# Nanobody substitutions at a helix-and-loop site on a DUF86 protein

The site posed a mixed chemical problem: a binder had to cover hydrophobic side chains on helices and a connecting loop, while accommodating exposed backbone and nearby charges. The target was a DUF86 domain-containing protein from Actinomycetes, and the binder was a 115-residue nanobody. All structures and outcomes here came from computation, not measurement.

Target sequence: MNQAGDSNQVQRTLKDILDFADEVDQYVIALGESNFHEHRPTEYVAEALLHRIGEAISRLPEDFTAAHPEVSWQKMKSMRNVVAHEYGFIDYHIVWRALSTKLPEDVAAIERILRHGDLSTPASP

Starting nanobody: QLQLVESGGGLVQAGGSMRLSCAASRNIAGDMMGWHRQAPGKQRELVAKISLTSTTYADSVKGRFTISRDNTKNTVYLQMNSLKVEDTAVYYCAALDSDTFDVYWGQGTQVTVSS

Backbone model:
Amino acid sequence: MNQAGDSNQVQRTLKDILDFADEVDQYVIALGESNFHEHRPTEYVAEALLHRIGEAISRLPEDFTAAHPEVSWQKMKSMRNVVAHEYGFIDYHIVWRALSTKLPEDVAAIERILRHGDLSTPASP
Amino acid sequence: QLQLVESGGGLVQAGGSMRLSCAASRNIAGDMMGWHRQAPGKQRELVAKISLTSTTYADSVKGRFTISRDNTKNTVYLQMNSLKVEDTAVYYCAALDSDTFDVYWGQGTQVTVSS
Repeated sequence: MNQAGDSNQVQRTLKDILDFADEVDQYVIALGESNFHEHRPTEYVAEALLHRIGEAISRLPEDFTAAHPEVSWQKMKSMRNVVAHEYGFIDYHIVWRALSTKLPEDVAAIERILRHGDLSTPASP
Repeated sequence: QLQLVESGGGLVQAGGSMRLSCAASRNIAGDMMGWHRQAPGKQRELVAKISLTSTTYADSVKGRFTISRDNTKNTVYLQMNSLKVEDTAVYYCAALDSDTFDVYWGQGTQVTVSS
């Protein structure tokens, strides 16, 4: 098993997630909550970025995400699934709160992981 | 972890009324709750949903169905009036955990409207 190769892929994937989250802030959050609810194209942008975040999370090794429960990996994937498949049911006020308050918490946690360099997966016993 | 159990379904004459209940295994305040239905040979469709601030209904049931909830009993209701044969379906309770975005479904209860 190539631990150095796994760490490089994890690092690139985490940086991709941070880039997509920055785009959520720039293209969705910065335009304001009223715009999000009243402007359907902004909701499409949010959906596309959530899809990209979910796909990036799926590239992370399962052991890595299990070792870092401080990031809400499954919540981000579940939010993308709901927006993609249950958008008639979901209240987009709930989506806005998650993007504006919870996603920044996950971003901060990911930034700490990158700063401290623990990118390896736990070895199996 | 959330379990949903529907009750109140059965056979009813067209023009009649029926009330469905959905008991949740935990506090559902703050969650999205909804009723969906699936008629034979059709895809599942949203019937009604309720959040903290609003209710929404499918066009086909507006004015006839009312969704409500009692958070002290962790229960969601669907009052169905002026029932039509077209309302015949299995009715499912759904919940969306607003914190995790997990979606939970009940087992369903059959509603059959006879002419």

Numbering ran sequentially along each chain, without an antibody scheme. The target's helices presented Met79, Val82 and Ile94, and its loop presented Phe89 and Ile90. Each round changed the parent sequence, meaning the best design up to that point, and was compared with it.

## Round 1: S51Y

S51Y replaced a CDR2 serine that only grazed the target's Asp91. Predicted binding went up, and the substitution was carried forward. Tyr51 lay against target Asp91 and Ile94, although binder Met32 lost Asp91. The ring probably covered surface that serine could not reach.

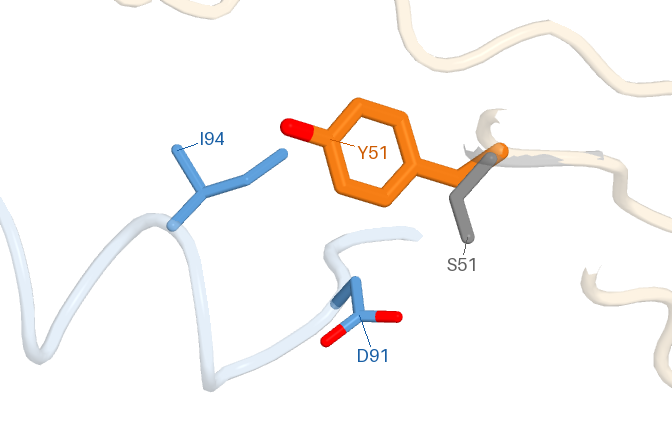
S51Y beside target Asp91 and Ile94, with the old side chain gray, the new one orange and target residues blue. The close-ups each come from a single predicted structure, whose polar contacts are dashed; only those that persist from model to model count as bonds in the text.

## Round 2: T100E/F101L

In CDR3, Thr100 skimmed target Lys75 and Ser78, while Phe101 nestled among target residues including Met79, Val82, Ile90 and Ile94. Once T100E/F101L was made, the predicted interaction was severely undermined, and the pair was dropped. The binder could not be placed reliably. Loss of the ring was a plausible cause, though the added charge could have contributed.

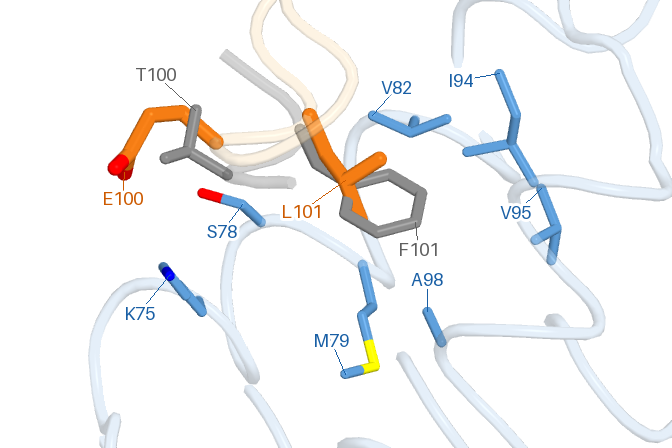
T100E/F101L with target Lys75, Ser78, Met79, Val82 and Ile94.

## Round 3: K49I

Lys49 in CDR2 hydrogen-bonded to the backbone of target Gly88, Phe89 and Ile90. K49I was predicted to be unfavorable for binding and was not kept. Isoleucine still touched target Phe89, but its side chain could donate no hydrogen bonds, a loss that new contacts elsewhere apparently did not repay.

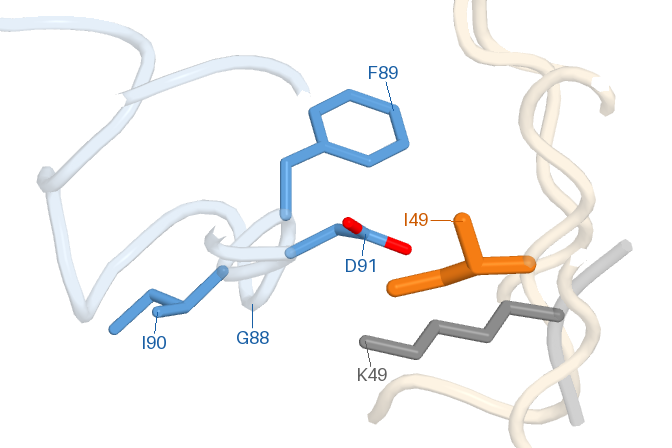
K49I at the target loop from Gly88 to Asp91.

## Round 4: Y51L/D99S

Binder Tyr51 rested on target Asp91 and Ile94. Binder Asp99 made a backbone hydrogen bond to target Lys75 and a salt bridge with target Arg97. With Y51L/D99S, modelled association was disfavored relative to the parent sequence, which stayed. Leu51 retained only Ile94, and Ser99 lost both polar links, so either substitution could have been responsible.

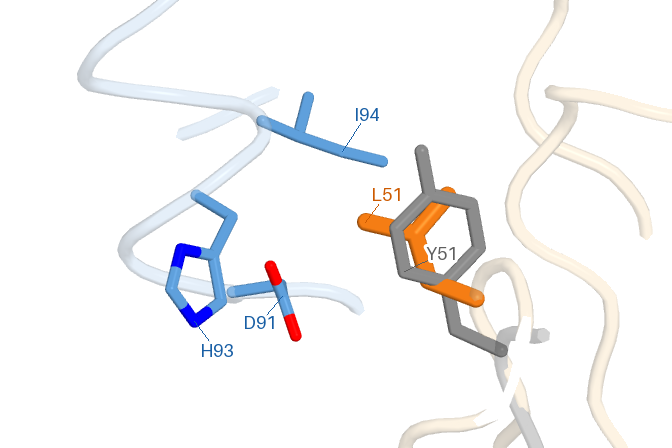
Y51L near target Asp91, His93 and Ile94.

## Round 5: S98P/T100S

In CDR3, Ser98 touched target Ile94 and bonded through its backbone to target Arg97, while Thr100 brushed target Lys75 and Ser78. S98P/T100S appeared beneficial to predicted binding and entered the parent sequence. Pro98 kept the Ile94 contact without the hydrogen bond, Ser100 stayed peripheral, and binder Met32 regained target Asp91. Proline may have stiffened CDR3 in a suitable shape, but neither substitution was tested alone.

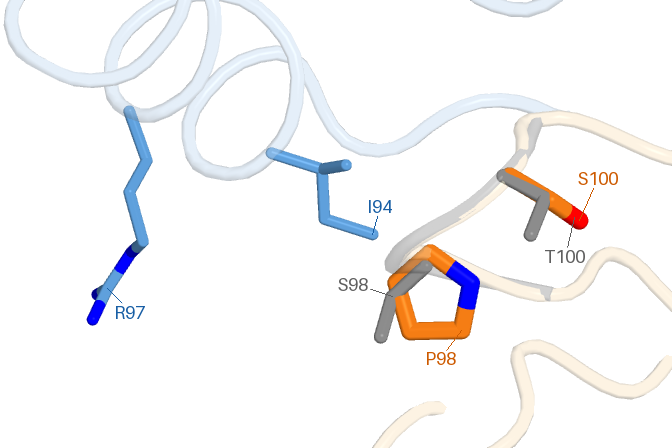
S98P/T100S with target Ile94 and Arg97.

## Round 6: A94L/D99R

The binder's Ala94, at the base of CDR3, touched target Phe89, and its Asp99 backbone bonded to target Lys75. A94L/D99R gave a binder predicted to be looser and was discarded. Leu94 still met Phe89, but Arg99 lost the Lys75 bond, and binder Lys49 lost its bonds to target Gly88 and Phe89. Leucine may have crowded the loop, or arginine may have suited the nearby positive charges poorly.

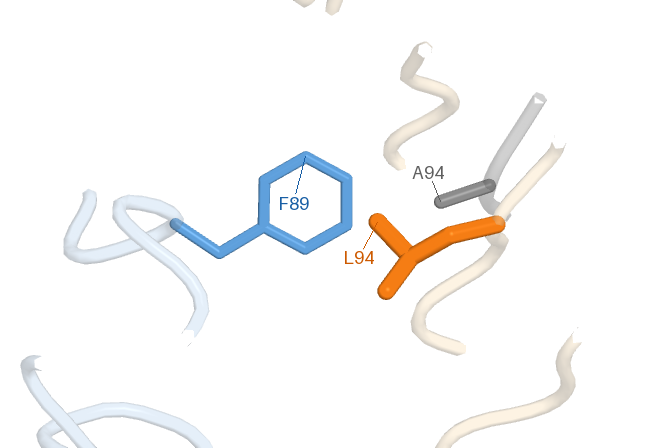
A94L beside target Phe89.

## Round 7: Y51F/A95K

Binder Tyr51 lay on target Asp91 and Ile94, and Ala95 in CDR3 scarcely reached target Phe89. Y51F/A95K left predicted binding about flat, so the parent sequence stood. Phe51 kept both contacts and Lys95 remained marginal, suggesting that the ring at position 51 mattered more than its hydroxyl.

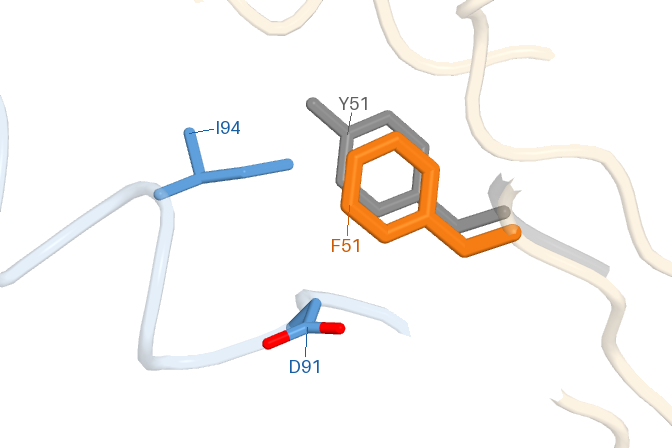
Y51F with target Asp91 and Ile94.

## Round 8: M32L/V103I

Met32 in CDR1 contacted target Phe89 and Asp91, while Val103 in CDR3 just grazed target Val82. Once M32L/V103I was made, the predicted interaction was greatly strengthened, and both substitutions were kept. Leu32 met target Phe89, Ile90 and Ile94, and Ile103 reached target Val82, Glu86 and Phe89. Together they probably enclosed the hydrophobic patch more fully, though their separate shares were unknown.

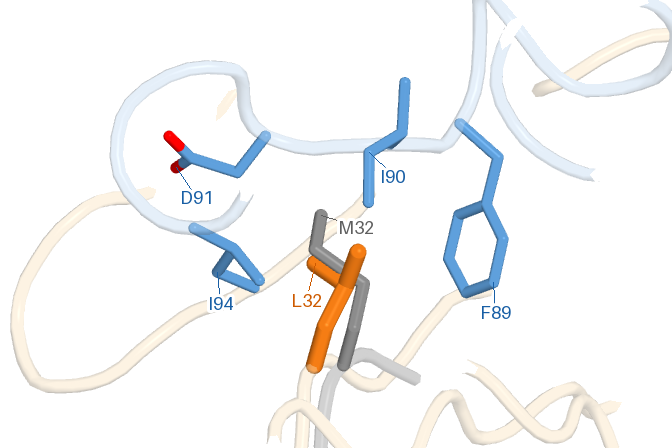
M32L among target Phe89, Ile90, Asp91 and Ile94.

## Round 9: P98L

Binder Pro98 sat against target Ile94. P98L was strongly unfavorable for computed binding, and proline stayed. Leu98 only brushed target Ile94 and Lys102, binder Tyr51 lost its contacts, and binder Lys49 lost its bond to target Ile90. These wider changes suggested that proline helped position the binder as a whole.

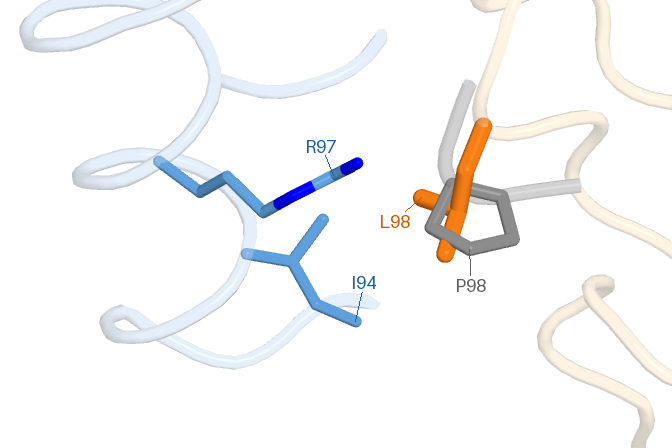
P98L near target Ile94 and Arg97.

## Round 10: S100G

Binder Ser100 made only glancing contact with target Lys75 and Ser78. For the binder carrying S100G, predicted association was heavily disfavored, and serine was retained. Gly100 was equally peripheral, although binder Lys49 lost its bond to target Gly88. The contacts explained little of so large an effect; added loop flexibility was one possibility.

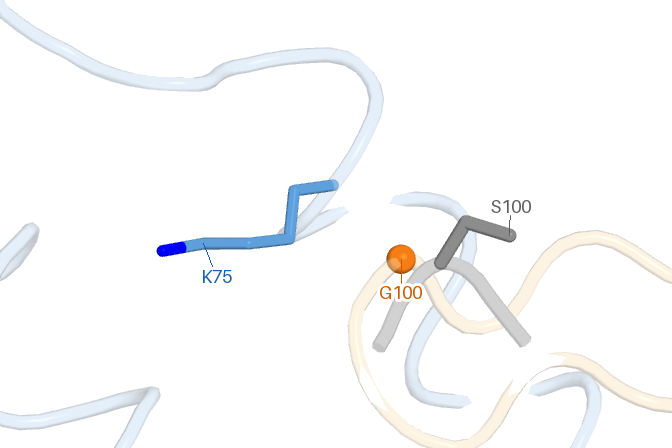
S100G beside target Lys75.

## Round 11: P98R

P98R put a long, charged side chain where the binder's proline met target Ile94. It appeared detrimental to modelled binding and was set aside. Arg98 found no lasting partner, binder Leu96 lost target Ile90, and binder Phe101 lost target Val82 and Ile90. This again fitted a role for proline in shaping CDR3.

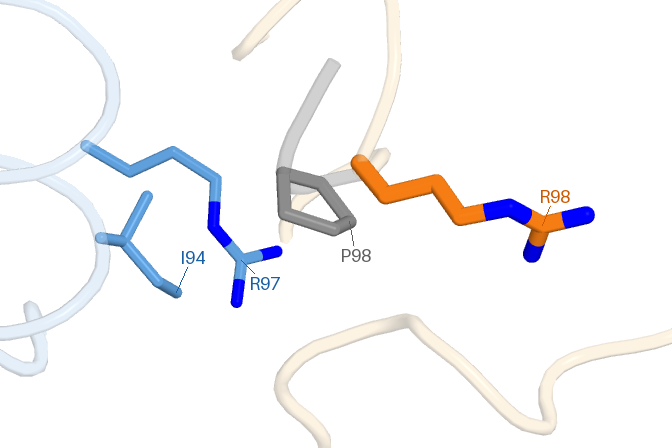
P98R with target Ile94 and Arg97.

## Round 12: G34K/S100F

Gly34 in CDR1 hardly reached target Phe89, and binder Ser100 skimmed target Lys75 and Ser78. The G34K/S100F binder was predicted to be much looser and was dropped. Lys34 bonded to the backbone of target Tyr87 and Phe100 leaned on target Lys75, but the binder shifted, and its Leu32 and His36 lost target Phe89. Added bulk at either position may have displaced it.

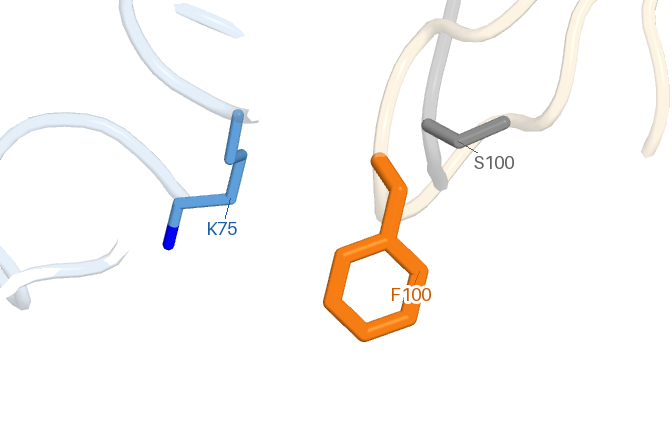
S100F beside target Lys75.

## Round 13: S100Y

S100Y alone placed a ring at the binder serine bordering target Lys75 and Ser78. Predicted binding went sharply down, leaving the parent sequence unchanged. Tyr100 gained no real contact, while binder Lys49 lost its bond to target Gly88 and binder Phe101 lost target Val95. A large residue here perhaps disturbed the seating of its neighbor.

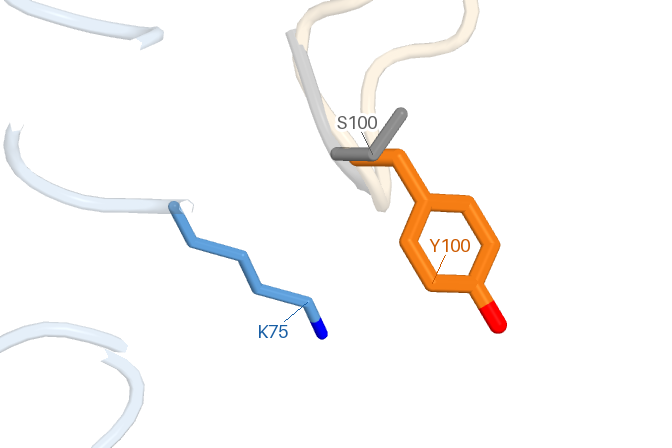
S100Y near target Lys75.

## Round 14: D99I/F101L

The binder's Asp99 backbone bonded to target Lys75, and its Phe101 filled the hollow lined by target Met79, Val82, Ile90, Ile94 and Val95. Once D99I/F101L was made, the computed interaction was badly undermined, and the pair was rejected. No dependable binding arrangement emerged. Both variants containing F101L had ended this way, implicating the ring's loss without isolating it.

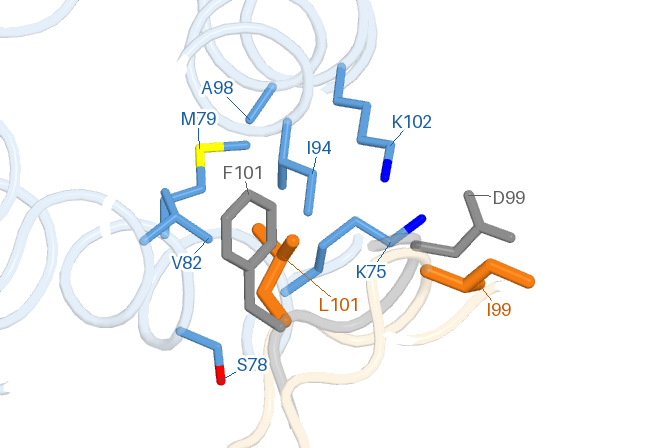
D99I/F101L with target Lys75, Met79, Val82 and Ile94.

## Round 15: S100M/F101R

Binder Ser100 lay at the edge, by target Lys75 and Ser78, while binder Phe101 occupied the hollow. S100M/F101R was predicted to be highly unfavorable and was not adopted. Met100 took over contacts with target Met79, Val82, Ile94 and Val95, while Arg101 lay against the target's similarly charged Lys75. Repulsion and a rearranged CDR3 probably outweighed what methionine recovered.

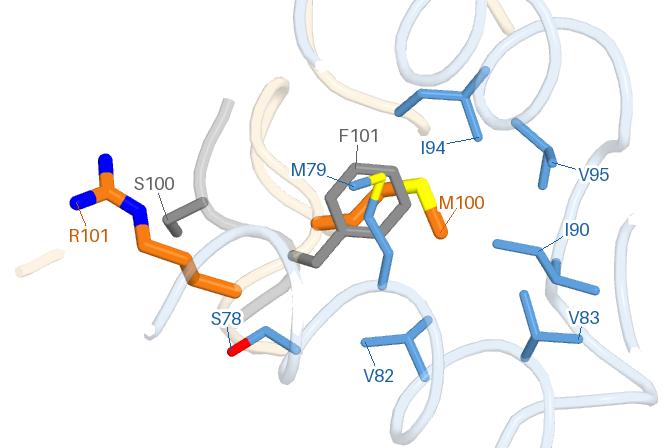
S100M/F101R among target Met79, Val82, Ile90, Ile94 and Val95.

## Round 16: P98A/D99Y

Binder Pro98 touched target Ile94, and binder Asp99 bonded to target Lys75. With P98A/D99Y, predicted association was strongly disfavored, and the parent sequence remained. Tyr99 made extensive contacts, including a hydrogen bond to target Asp106. However, Ala98 only grazed target Ile94, binder Phe101 lost that residue, and binder Leu32 lost target Ile90. The new contacts apparently could not replace the central ones.

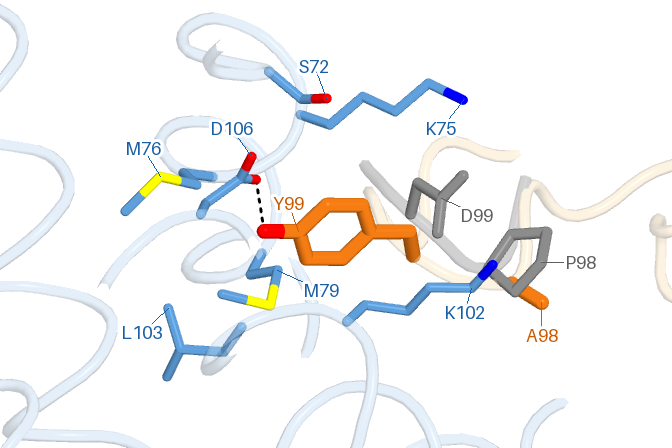
P98A/D99Y with target Lys75, Met79, Lys102 and Asp106, the old binder laid onto the new pose.

## Round 17: L96Y/D102E

In CDR3, Leu96 contacted target Val82, Phe89 and Ile90, while Asp102 brushed target Ser78. L96Y/D102E appeared very detrimental to predicted binding and was not kept. Tyr96 added target Ile94 and Glu102 bonded to Ser78, but binder Tyr51 lost its contacts and binder Lys49 its bond to target Ile90. The larger ring may have wedged CDR2 away, though the pair was not separated.

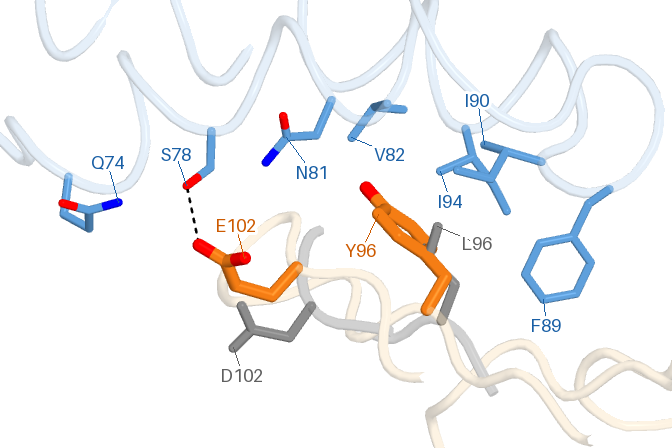
L96Y/D102E with target Ser78, Val82, Phe89, Ile90 and Ile94.

## The resulting design and the target's preferences

The best design carried M32L/S51Y/S98P/T100S/V103I. It was predicted to bind far better than the start, with a confidently modelled interface.

Final nanobody: QLQLVESGGGLVQAGGSMRLSCAASRNIAGDLMGWHRQAPGKQRELVAKIYLTSTTYADSVKGRFTISRDNTKNTVYLQMNSLKVEDTAVYYCAALDPDSFDIYWGQGTQVTVSS

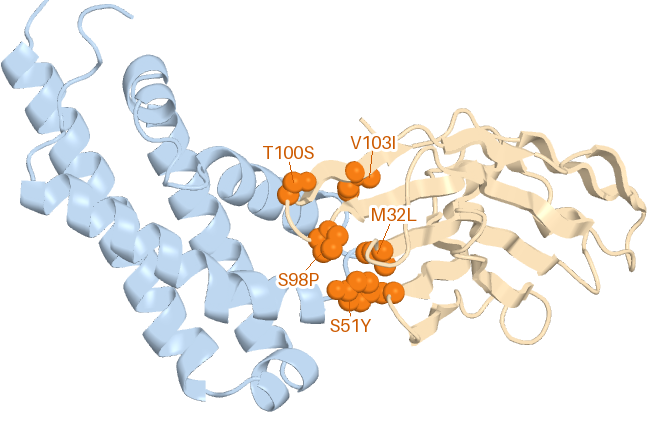
The final complex, with the target pale blue, the binder pale orange and side chains differing from the start as orange spheres.

The predictions favored a binder with an aromatic Phe101 in the hydrophobic hollow, and with Leu32, Leu96 and Ile103 around the target's Phe89. They favored Lys49 as a hydrogen-bond donor to the target's loop backbone, and tyrosine or phenylalanine at binder position 51 over target Asp91 and Ile94. In CDR3 they preferred a rigid Pro98 and a small Ser100, with Asp99 retained but never varied alone.

They disfavored removing the binder's Lys49 amine, replacing its Pro98, and putting glycine or a ring at position 100. Paired substitutions that replaced Phe101 or enlarged binder positions 34, 94 or 96 also fared poorly. In these models, new contacts generally failed to compensate for disturbing the hydrophobic center or the bonds to the target's loop.